# An antibody Fv against an AraC family transcriptional regulator

Let us begin with the surface this antibody covered. On its target, an AraC family transcriptional regulator from Pseudomonadota, the site took in several helices bearing aromatic, aliphatic and charged side chains, a short connecting loop, and the C-terminal tail.

Target sequence: MALRKFHEDPARAWSVAQLAREAALSRSGFFERFSRVMGVSPMTYLLTWRMALAKQWLCQDKMAVSEVAQRTGYGSSSTFTVAFTRHTGVSPARYGRTKTPVIAAG

Starting Fv: VH: QVQLQQSGPELVKPGASVKISCKASGYFFDFFYINWVKQRPGQGLEWIGRIDPYNGKTNYSEKFKGKATLTADKSSSTAYMHLSSLTSVDSAVYFCARTHLIPLKEGNGPYWGQGTSVTVSS VL: DILLTQSPAILSVSPGERVSLSCRASQSISDYLHWYQQRTNGSPRPLIKYASTLVSGIPSRFSGSGSGTDFTLNINSVESEDIADYFCQQVYSLPLTFGAGTKLELK

The two are predicted to dock like this:
């Protein structure tokens, strides 16, 4: 319920405390329950979600790197590029030349 | 503990419809896809489609458009598949399976239901 | 649609042998491939996700490798409980698709 809010607003500077508040749980209680149910920490999940959207926007929408950085909550194109490259192994510019459907996987 | 409990076996006549349920427990129901998979002996596994229970959005394999309709009820944490105009080729075991909305290599799952047998006989 | 071709269709082995099952994709799917075990009248049981990640609770004799188009499931010392069908599934693009399976038998 409240956990779907960060899917809708990936640019917001979410914290574990904010997500816990939305779920009506303590910070530690939320962290433990989320990690157990999902298999990853809340912040790892948010990062992975941001990168999944970035892949789609770069490949399918041909969105400029600067706009993708903004929509995924990064302060600059260079900061986003470092994070994306660390996550995917390739730069955003190179990734945008692929035709990979990035959110199809289950 | 994640569980997907499917409804029991169905024996139906050609031309009829059937609605199979998949009751989920032990997790955040509207935070994962529910997929549906068909298995006939000798035909292997076929992906039918999936539903996002949060917003009701679906994706269907082209082969099953018009045959299968997926729905979900958040209040009961239950996903449903409706199969229409049944014929002998629809006789199969049907599974539901929970998957993440995004690729999570370190995430839990996937988790599968026990299957529901549908037999179409005259 | 992405085709997955599994080989061999049937594999007969003795307990303790090492086996390798092949799955080949009709196009690159990166590492977006899962492996399942299915016993007679059972549900698919996940073994390996994303080509090489062992699913929690699965014995370490199972391992997976590959990327792109060629993937392998290994069982390094087959046990009698491993008699089952083994399927690969691509999760790269819709529609999701499965291989036809390899039937593992004991001699």
């Amino acid at each position: 319920m409240a956990l779907r809010k960060f899917h809708e607003d990936p640019a917001r500077a979410w914290s574990v405390a904010q997500l816990a508040r939305e779920a009506a749980l303590s910070r530690s209680g939320f962290f433990e329950r989320f990690s157990r149910v999902m298999g990853v920490s809340p912040m790892t999940y948010l990062l992975t979600w941001r990168m999944a959207l970035a892949k789609q926007w770069l490949c399918q929408d041909k969105m400029a790197v600067s706009e993708v950085a903004q929509r995924t909550g990064y302060g600059s194109s260079s900061t986003f590029t470092v994070a994306f490259t660390r996550h995917t192994g390739v730069s955003p510019a190179r990734y945008g030349r692929t035709k990979t459907p990035v959110i199809a996987a289950g | 503990q994640v569980q997907l409990q499917q409804s029991g076996p169905e024996l139906v006549k050609p031309g009829a419809s059937v609605k199979i349920s998949c009751k989920a427990s032990g997790y955040f129901f509207d935070f994962f896809y529910i997929n549906w998979v068909k298995q006939r002996p000798g035909q292997g596994l076929e992906w039918i489609g999936r539903i996002d229970p949060y917003n009701g959005k679906t994706n269907y394999s082209e082969k099953f458009k018009g045959k299968a309709t997926l729905t979900a009820d958040k209040s009961s944490s239950t996903a449903y598949m409706h199969l229409s105009s049944l014929t002998s080729v629809d006789s199969a075991v049907y599974f539901c399976a929970r998957t993440h909305l995004i690729p999570l290599k370190e995430g839990n799952g996937p988790y599968w239901g026990q299957g529901t047998s549908v037999t179409v006989s005259s | 649609d992405i085709l997955l071709t599994q080989s061999p269709a049937i594999l007969s082995v003795s307990p303790g042998e090492r086996v390798s099952l092949s799955c080949r994709a009709s196009q690159s799917i990166s590492d977006y491939l899962h492996w399942y075990q299915q016993r007679t009248n059972g549900s698919p049981r996940p073994l390996i996700k994303y080509a090489s990640t062992l699913v929690s609770g699965i014995p370490s004799r199972f391992s997976g490798s590959g990327s792109g188009t060629d993937f392998t499931l290994n069982i390094n010392s087959v046990e009698s409980e491993d008699i089952a069908d083994y399927f690969c599934q691509q999760v790269y693009s819709l529609p999701l698709t499965f291989g036809a399976g390899t039937k593992l038998e004991l001699k």

Every structure and outcome here came from computational prediction, and none was measured. I mark the binder's heavy and light chain residues H: and L:, and leave target residues without a prefix. Numbering runs sequentially along each chain, not by an antibody scheme. Each variant was built on, and compared with, the best design so far, which I call the template.

## 1. H:D52S/H:Y54R/H:N108I/L:Y92K

In CDR-H2, H:D52 formed a salt bridge with target R4, while H:Y54 lay against R4 and hydrogen-bonded to E8. In CDR-H3, H:N108 hydrogen-bonded to the backbone of R36, V37 and M38. In CDR-L3, L:Y92 rested on P101.

The variant was predicted to bind far less strongly, so the starting design remained the template. It could not be placed reliably on the target. Isoleucine cannot make asparagine's side-chain hydrogen bonds, and an arginine near R4 may have been repelled, but neither effect was isolated.

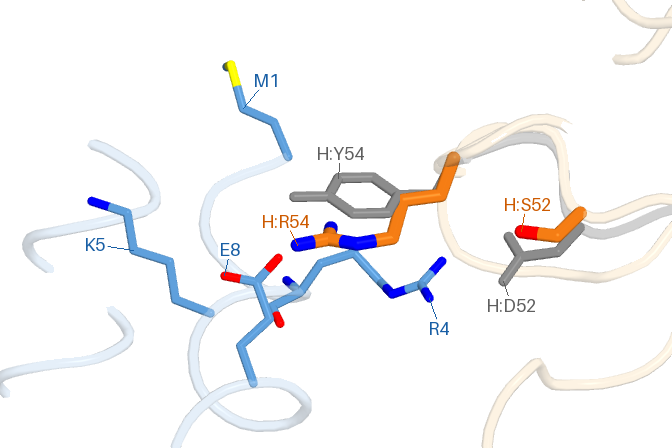
H:Y54R/H:D52S laid onto the template's pose near target M1, R4, K5 and E8, with old side chains gray, new ones orange and target residues blue. Here and below, any dashes link polar atoms that lie close in one sampled model; the text goes by what most predictions agree on, which may be fewer bonds.

## 2. H:F31L/H:L101F/L:Y92R

H:F31, in CDR-H1, sat among target L3, R4, F6, H7, F34, M38 and Y45. H:L101, in CDR-H3, only grazed the target, and L:Y92 lay on P101.

Predicted target engagement was comparable to the template's, and the substitutions were not kept. H:L31 retained only L3 and R4, while H:F101 met R4 and H7. L:R92 leaned on V102 and hydrogen-bonded to the backbone of T100, P101 and A104. Gains along the tail may have offset the loss of the ring at H:31.

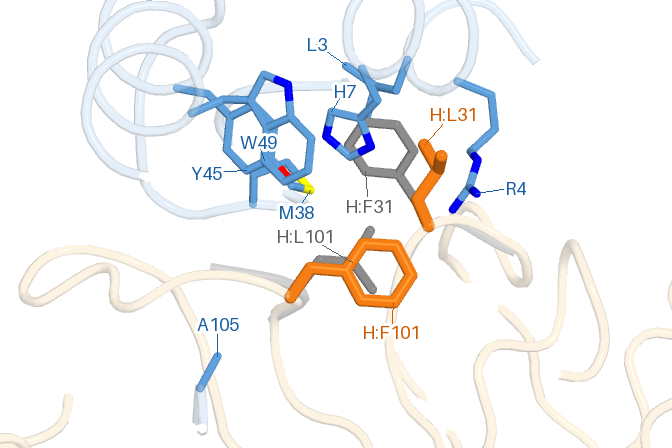
H:F31L/H:L101F with target L3, R4, H7, M38, Y45, W49 and A105.

## 3. L:V91I

Here we had a single substitution in CDR-L3, where L:V91 just brushed A104 and G106 at the end of the target's tail.

With L:V91I installed, the Fv was predicted to be a superior binder, and it became the template. The isoleucine settled against G106. Its extra carbon probably closed a small gap beside a residue with no side chain to fill it.

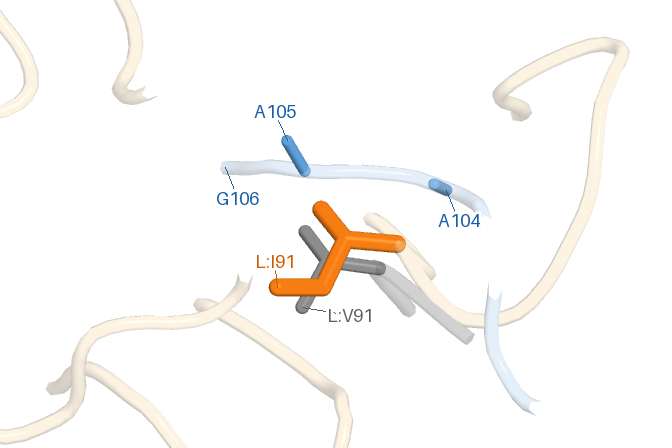
L:V91I with target A104, A105 and G106.

## 4. H:Y54F/H:L104A/L:L96W

H:Y54 contacted R4 and E8, hydrogen-bonding to the latter. H:L104, in CDR-H3, nestled against V40, Y45 and T48, while L:L96, in CDR-L3, skimmed A104 and A105.

This combination was predicted to bind much more loosely and was dropped. No dependable pose emerged. Alanine may have left the hydrophobic patch around V40 uncovered, or tryptophan may have crowded the tail.

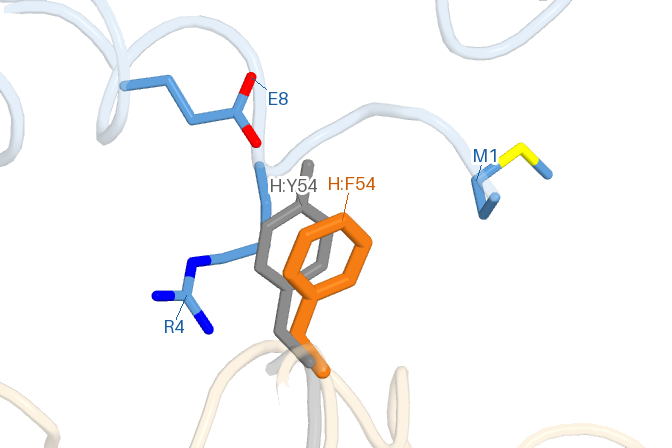
H:Y54F laid onto the template's pose near target M1, R4 and E8.

## 5. H:T99I/H:L101I/L:Y32Q

Within CDR-H3, H:T99 rested on G106 and H:L101 on R4. L:Y32, in CDR-L1, had only glancing contact with K55.

The variant was expected to bind far less strongly, and the template stood. Its position on the target was uncertain, so contacts could not explain the result. One possibility is that the two isoleucines, bulky close to the backbone, disturbed the shape of CDR-H3.

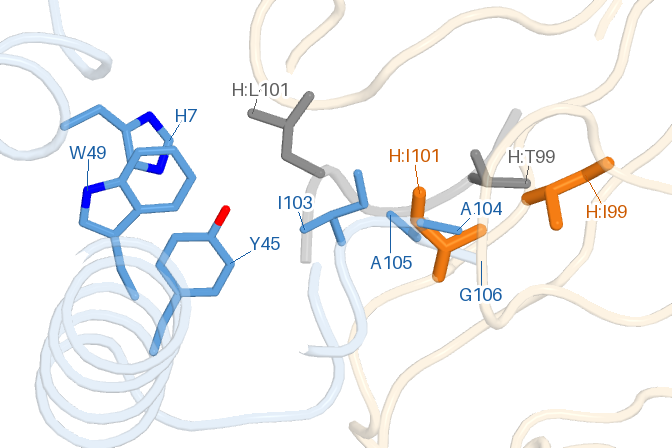
H:L101I/H:T99I laid onto the template's pose near target H7, Y45, W49 and I103 through G106.

## 6. H:F31L/H:L104I/L:Y50F/L:L94N

H:F31 touched L3, R4, F6, H7, F34 and M38, and H:L104 touched V40, Y45 and T48. L:Y50, in CDR-L2, and L:L94, in CDR-L3, lightly met G106 and A104, respectively.

Computed engagement fell sharply, and the variant was discarded. H:L31 again reached only L3 and R4, H:I104 lost Y45, and neither new light chain residue held a steady contact. Nearby, H:F28 lost F34. Thinner packing on the target's aromatic residues was a likely cause, despite a few new contacts elsewhere.

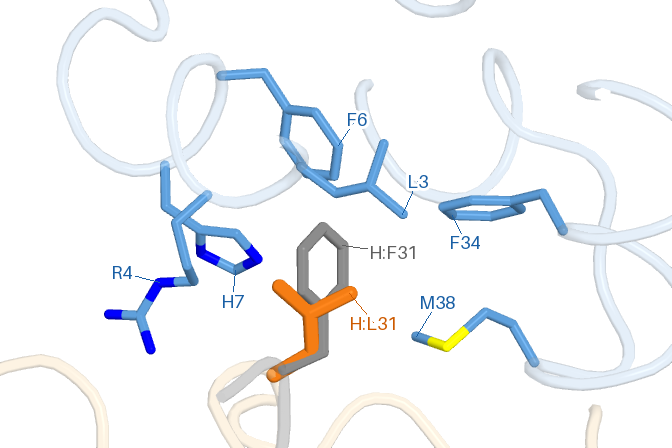
H:F31L with target L3, R4, F6, H7, F34 and M38.

## 7. H:F28K/H:D52Y/H:Y54F

H:F28, in CDR-H1, lay across L3, R33, F34 and V37. H:D52 and H:Y54 still made their polar contacts with R4 and E8.

With these substitutions, the Fv was modelled as a far inferior binder, so the template stayed. There was no trustworthy pose to inspect. A lysine would plausibly suit this spot poorly, bringing charge onto a greasy surface beside R33, although the CDR-H2 changes may also have contributed.

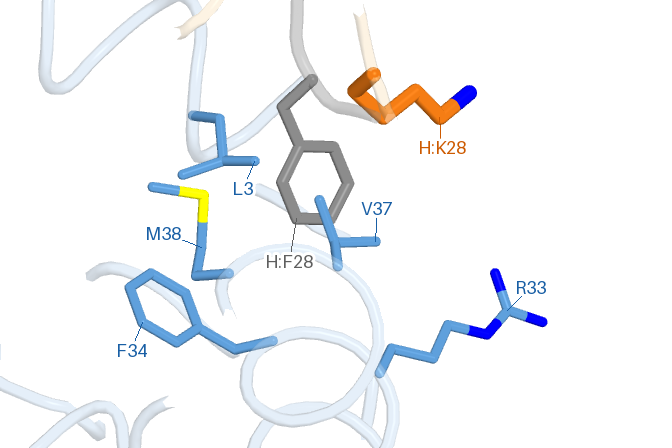
H:F28K with target L3, R33, F34, V37 and M38.

## 8. H:Y27G/H:E106G/L:Y92N

H:Y27, in CDR-H1, grazed V37, and H:E106, in CDR-H3, grazed G39 and V40. L:Y92 now sat against V102.

This variant was predicted to bind more tightly and became the template, adding all three substitutions to L:V91I. The new residues made only faint contacts: H:G27 with R33 and V37, H:G106 with G39 and V40, and L:N92 with P101 through A104. That hardly explained the gain. The glycines may have let their loops settle, but no single substitution could be credited.

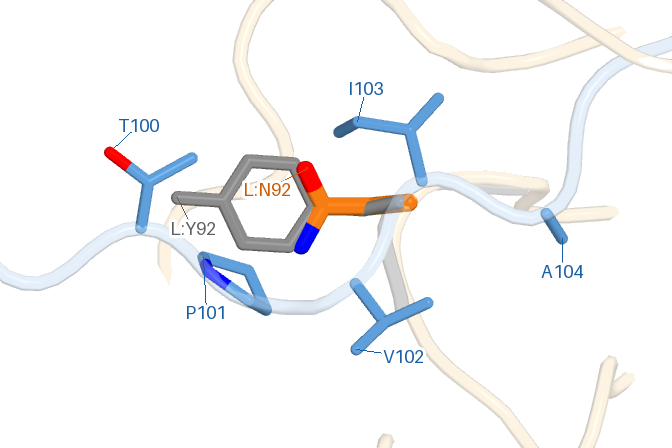
L:Y92N with target T100, P101, V102, I103 and A104.

## 9. H:F32V/H:L104I/L:N92F

H:F32, in CDR-H1, covered V37 and M38. H:L104 held V40, Y45 and T48, and L:N92 skimmed the tail.

The variant was computed to bind far less strongly and was set aside. H:V32 made no lasting contact, H:I104 lost T48, and L:F92 found P101. H:L101 also traded W49 for H7. Valine was probably too short to replace the ring, though the altered branching at H:104 may have mattered too.

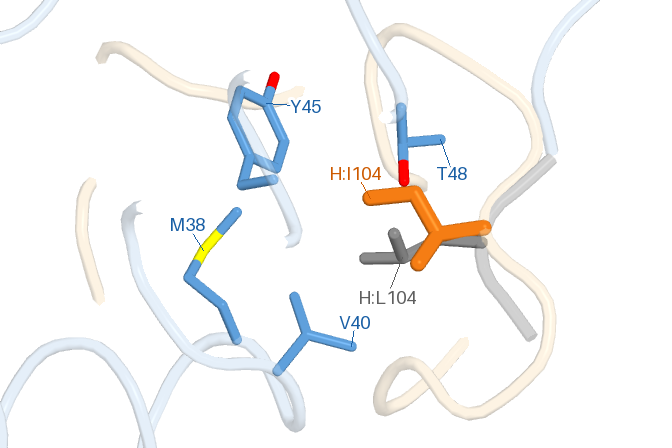
H:L104I with target M38, V40, Y45 and T48.

## 10. H:D30T/H:Y54F/H:L104I/H:G107A

H:D30, in CDR-H1, hydrogen-bonded through its backbone to R4. H:Y54 contacted R4 and E8, H:L104 occupied its usual patch, and H:G107, in CDR-H3, brushed M38, G39 and V40.

Predicted engagement was reduced, and the template was retained. H:F54 still touched R4 and E8 but lacked the hydroxyl for a hydrogen bond, and the other three positions kept their partners. The contacts therefore offered little explanation. Notice, though, that every variant carrying H:L104I had fared worse, always alongside other substitutions.

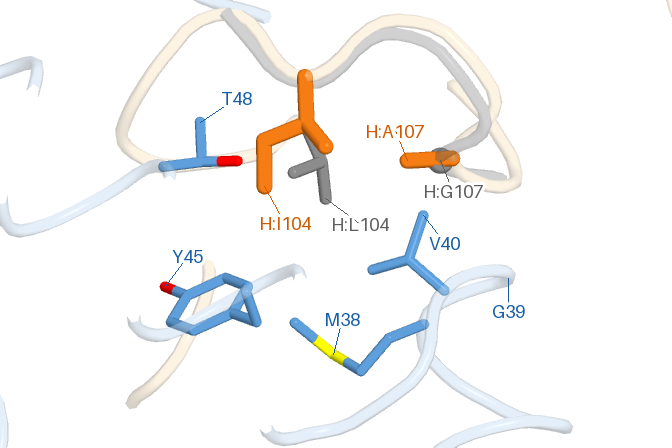
H:L104I/H:G107A with target M38, G39, V40, Y45 and T48.

## 11. H:G26N/H:F32L/H:I102L

In CDR-H1, H:G26 scarcely reached R33 and V37, while H:F32 covered V37 and M38. H:I102, in CDR-H3, lay along a helix at T48, W49 and A52.

With these changes in place, the Fv was expected to be an inferior binder and was not kept. H:N26 grazed V37, H:L32 retained only M38, and H:L102 exchanged A52 for Y45. Meanwhile H:F31 lost H7 and H:L101 lost W49. My inference is that shape mattered here as well as hydrophobicity.

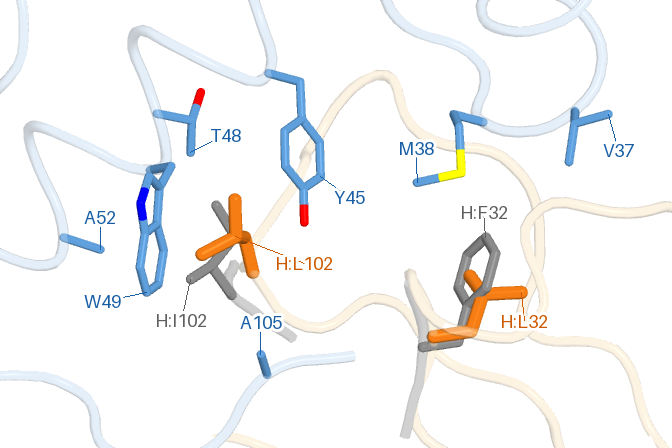
H:I102L/H:F32L with target V37, M38, Y45, T48, W49, A52 and A105.

## 12. H:D30T

This time H:D30T came alone. The aspartate's contact had been a backbone hydrogen bond to R4.

The variant was predicted to bind about as tightly as the template, which stayed in place. Threonine made the same bond, presumably because a main-chain interaction depended little on which of these side chains was attached.

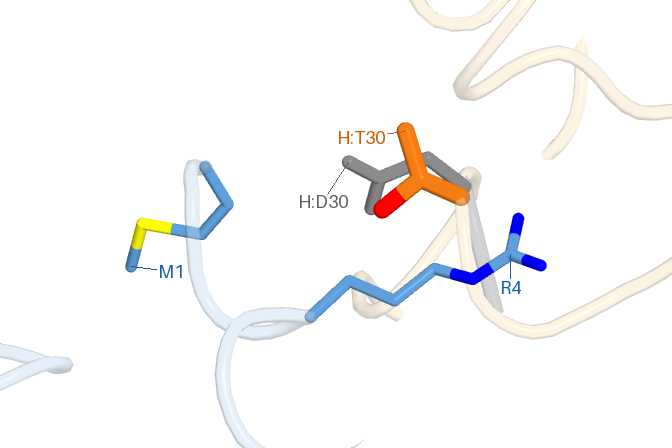
H:D30T with target M1 and R4.

## 13. H:D30T/H:D52N/H:Y54S/H:K105P

Recall the polar cluster: H:D30 bonded to R4, H:D52 paired with its charge, and H:Y54 lay on R4 and bonded to E8. H:K105, in CDR-H3, just reached V40.

The variant was predicted to bind more strongly, and all four substitutions entered the template. Yet H:N52, H:S54 and H:P105 made no stable contacts, and H:T30 only brushed H7. H:F31 lost R4, while H:L101 gained H7.

The polar cluster was apparently dispensable, perhaps because exposed salt bridges and hydrogen bonds compete with water. Proline may also have stiffened CDR-H3. H:D30T alone had been neutral, which pointed toward the other substitutions or their combination.

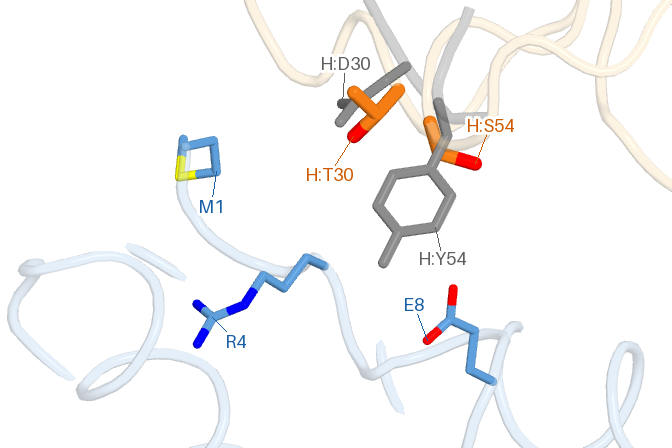
H:Y54S/H:D30T with target M1, R4 and E8.

## 14. H:F28Y/H:F31I/H:I102M/L:S93T

H:F28 now touched L3, F30, R33, F34 and V37, and H:F31 touched L3, F6, H7, F34, M38 and Y45. H:I102 covered Y45, T48, W49 and A52. L:S93, in CDR-L3, had no consistent partner.

Modelled engagement declined, leaving the template unchanged. H:Y28 lost F30 and R33 while gaining M38, and H:I31 lost F6, F34 and Y45. H:M102 kept the same partners, L:T93 grazed V102 and A104, and L:L94 lost I103. The missing ring-to-ring contacts in CDR-H1 seemed the likeliest cause.

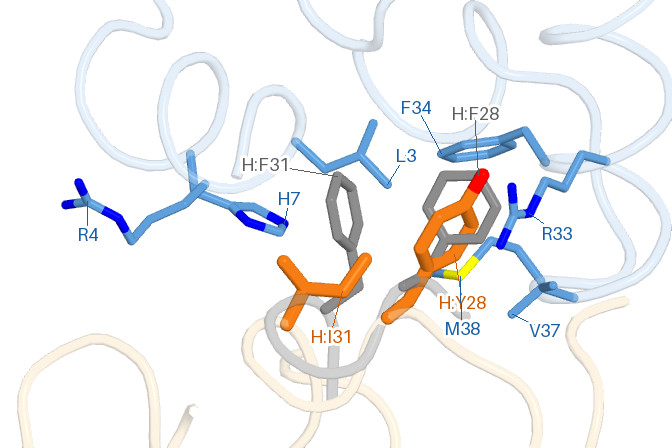
H:F28Y/H:F31I with target L3, R4, H7, R33, F34, V37 and M38.

## 15. H:G27Y/H:F28Y/H:L101F/L:H34Y

H:G27 skimmed R33 and V37, beside H:F28 in its largely hydrophobic site. H:L101 rested on H7 and W49, and L:H34, in CDR-L1, hydrogen-bonded to the backbone of G106.

With these installed, the Fv was predicted to be a far inferior binder and was rejected. H:F101 and L:Y34 preserved the earlier contacts, while H:Y27 made no steady one. H:Y28 hydrogen-bonded to R33 and reached M1 but left L3, F30 and F34. Even the unchanged H:F31 lost F6, F34 and Y45, suggesting that the adjacent tyrosines had shifted CDR-H1 off the aromatic patch.

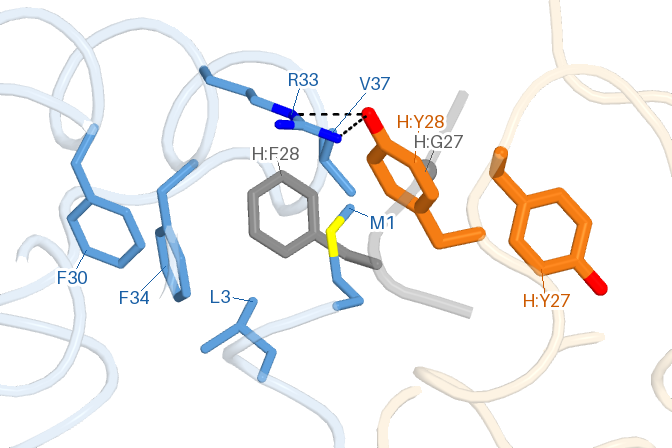
H:F28Y/H:G27Y with target M1, L3, F30, R33, F34 and V37.

## The resulting design and the target's preferences

The best design was variant 13, predicted to bind far more strongly than the start, with a confidently modelled interface. It carried H:Y27G/H:D30T/H:D52N/H:Y54S/H:K105P/H:E106G and L:V91I/L:Y92N.

Final Fv: VH: QVQLQQSGPELVKPGASVKISCKASGGFFTFFYINWVKQRPGQGLEWIGRINPSNGKTNYSEKFKGKATLTADKSSSTAYMHLSSLTSVDSAVYFCARTHLIPLPGGNGPYWGQGTSVTVSS VL: DILLTQSPAILSVSPGERVSLSCRASQSISDYLHWYQQRTNGSPRPLIKYASTLVSGIPSRFSGSGSGTDFTLNINSVESEDIADYFCQQINSLPLTFGAGTKLELK

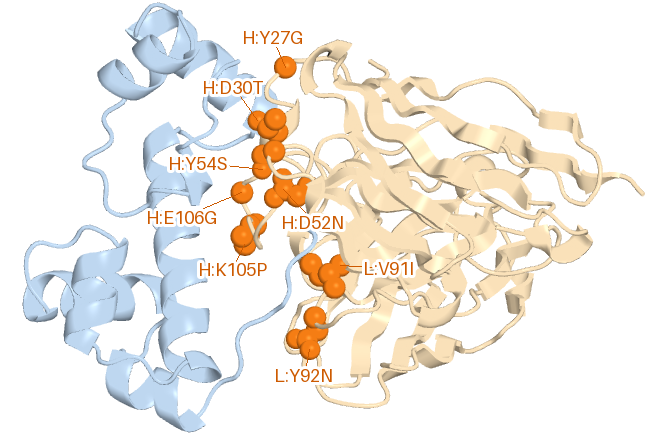
The whole final complex, with the target pale blue, the binder pale orange and side chains that differ from the start as orange spheres.

So what did this target want? The predictions favored phenylalanines at H:28, H:31 and H:32, spread over the hydrophobic surface around F6, F34, V37 and M38. In CDR-H3 they favored aliphatic side chains, with H:L101, H:I102 and H:L104 together covering V40, Y45, T48, W49 and A52, while polar H:N108 held the backbone of R36 through M38. Along the tail, they favored isoleucine at L:91, the only gain traced to one substitution, accompanied by backbone hydrogen bonds from L:H34 and L:N92.

The predictions did not require CDR-H2 to bond with R4 or E8, and they accepted glycine or proline at the lightly engaged positions H:27, H:106 and H:105. They generally disfavored variants with aliphatic residues at H:31 or H:32, lysine or tyrosine at H:28, or a shortened or rebranched H:104. Those substitutions always came with others, so take them as cautions, and preserve the shape of the hydrophobic contacts first.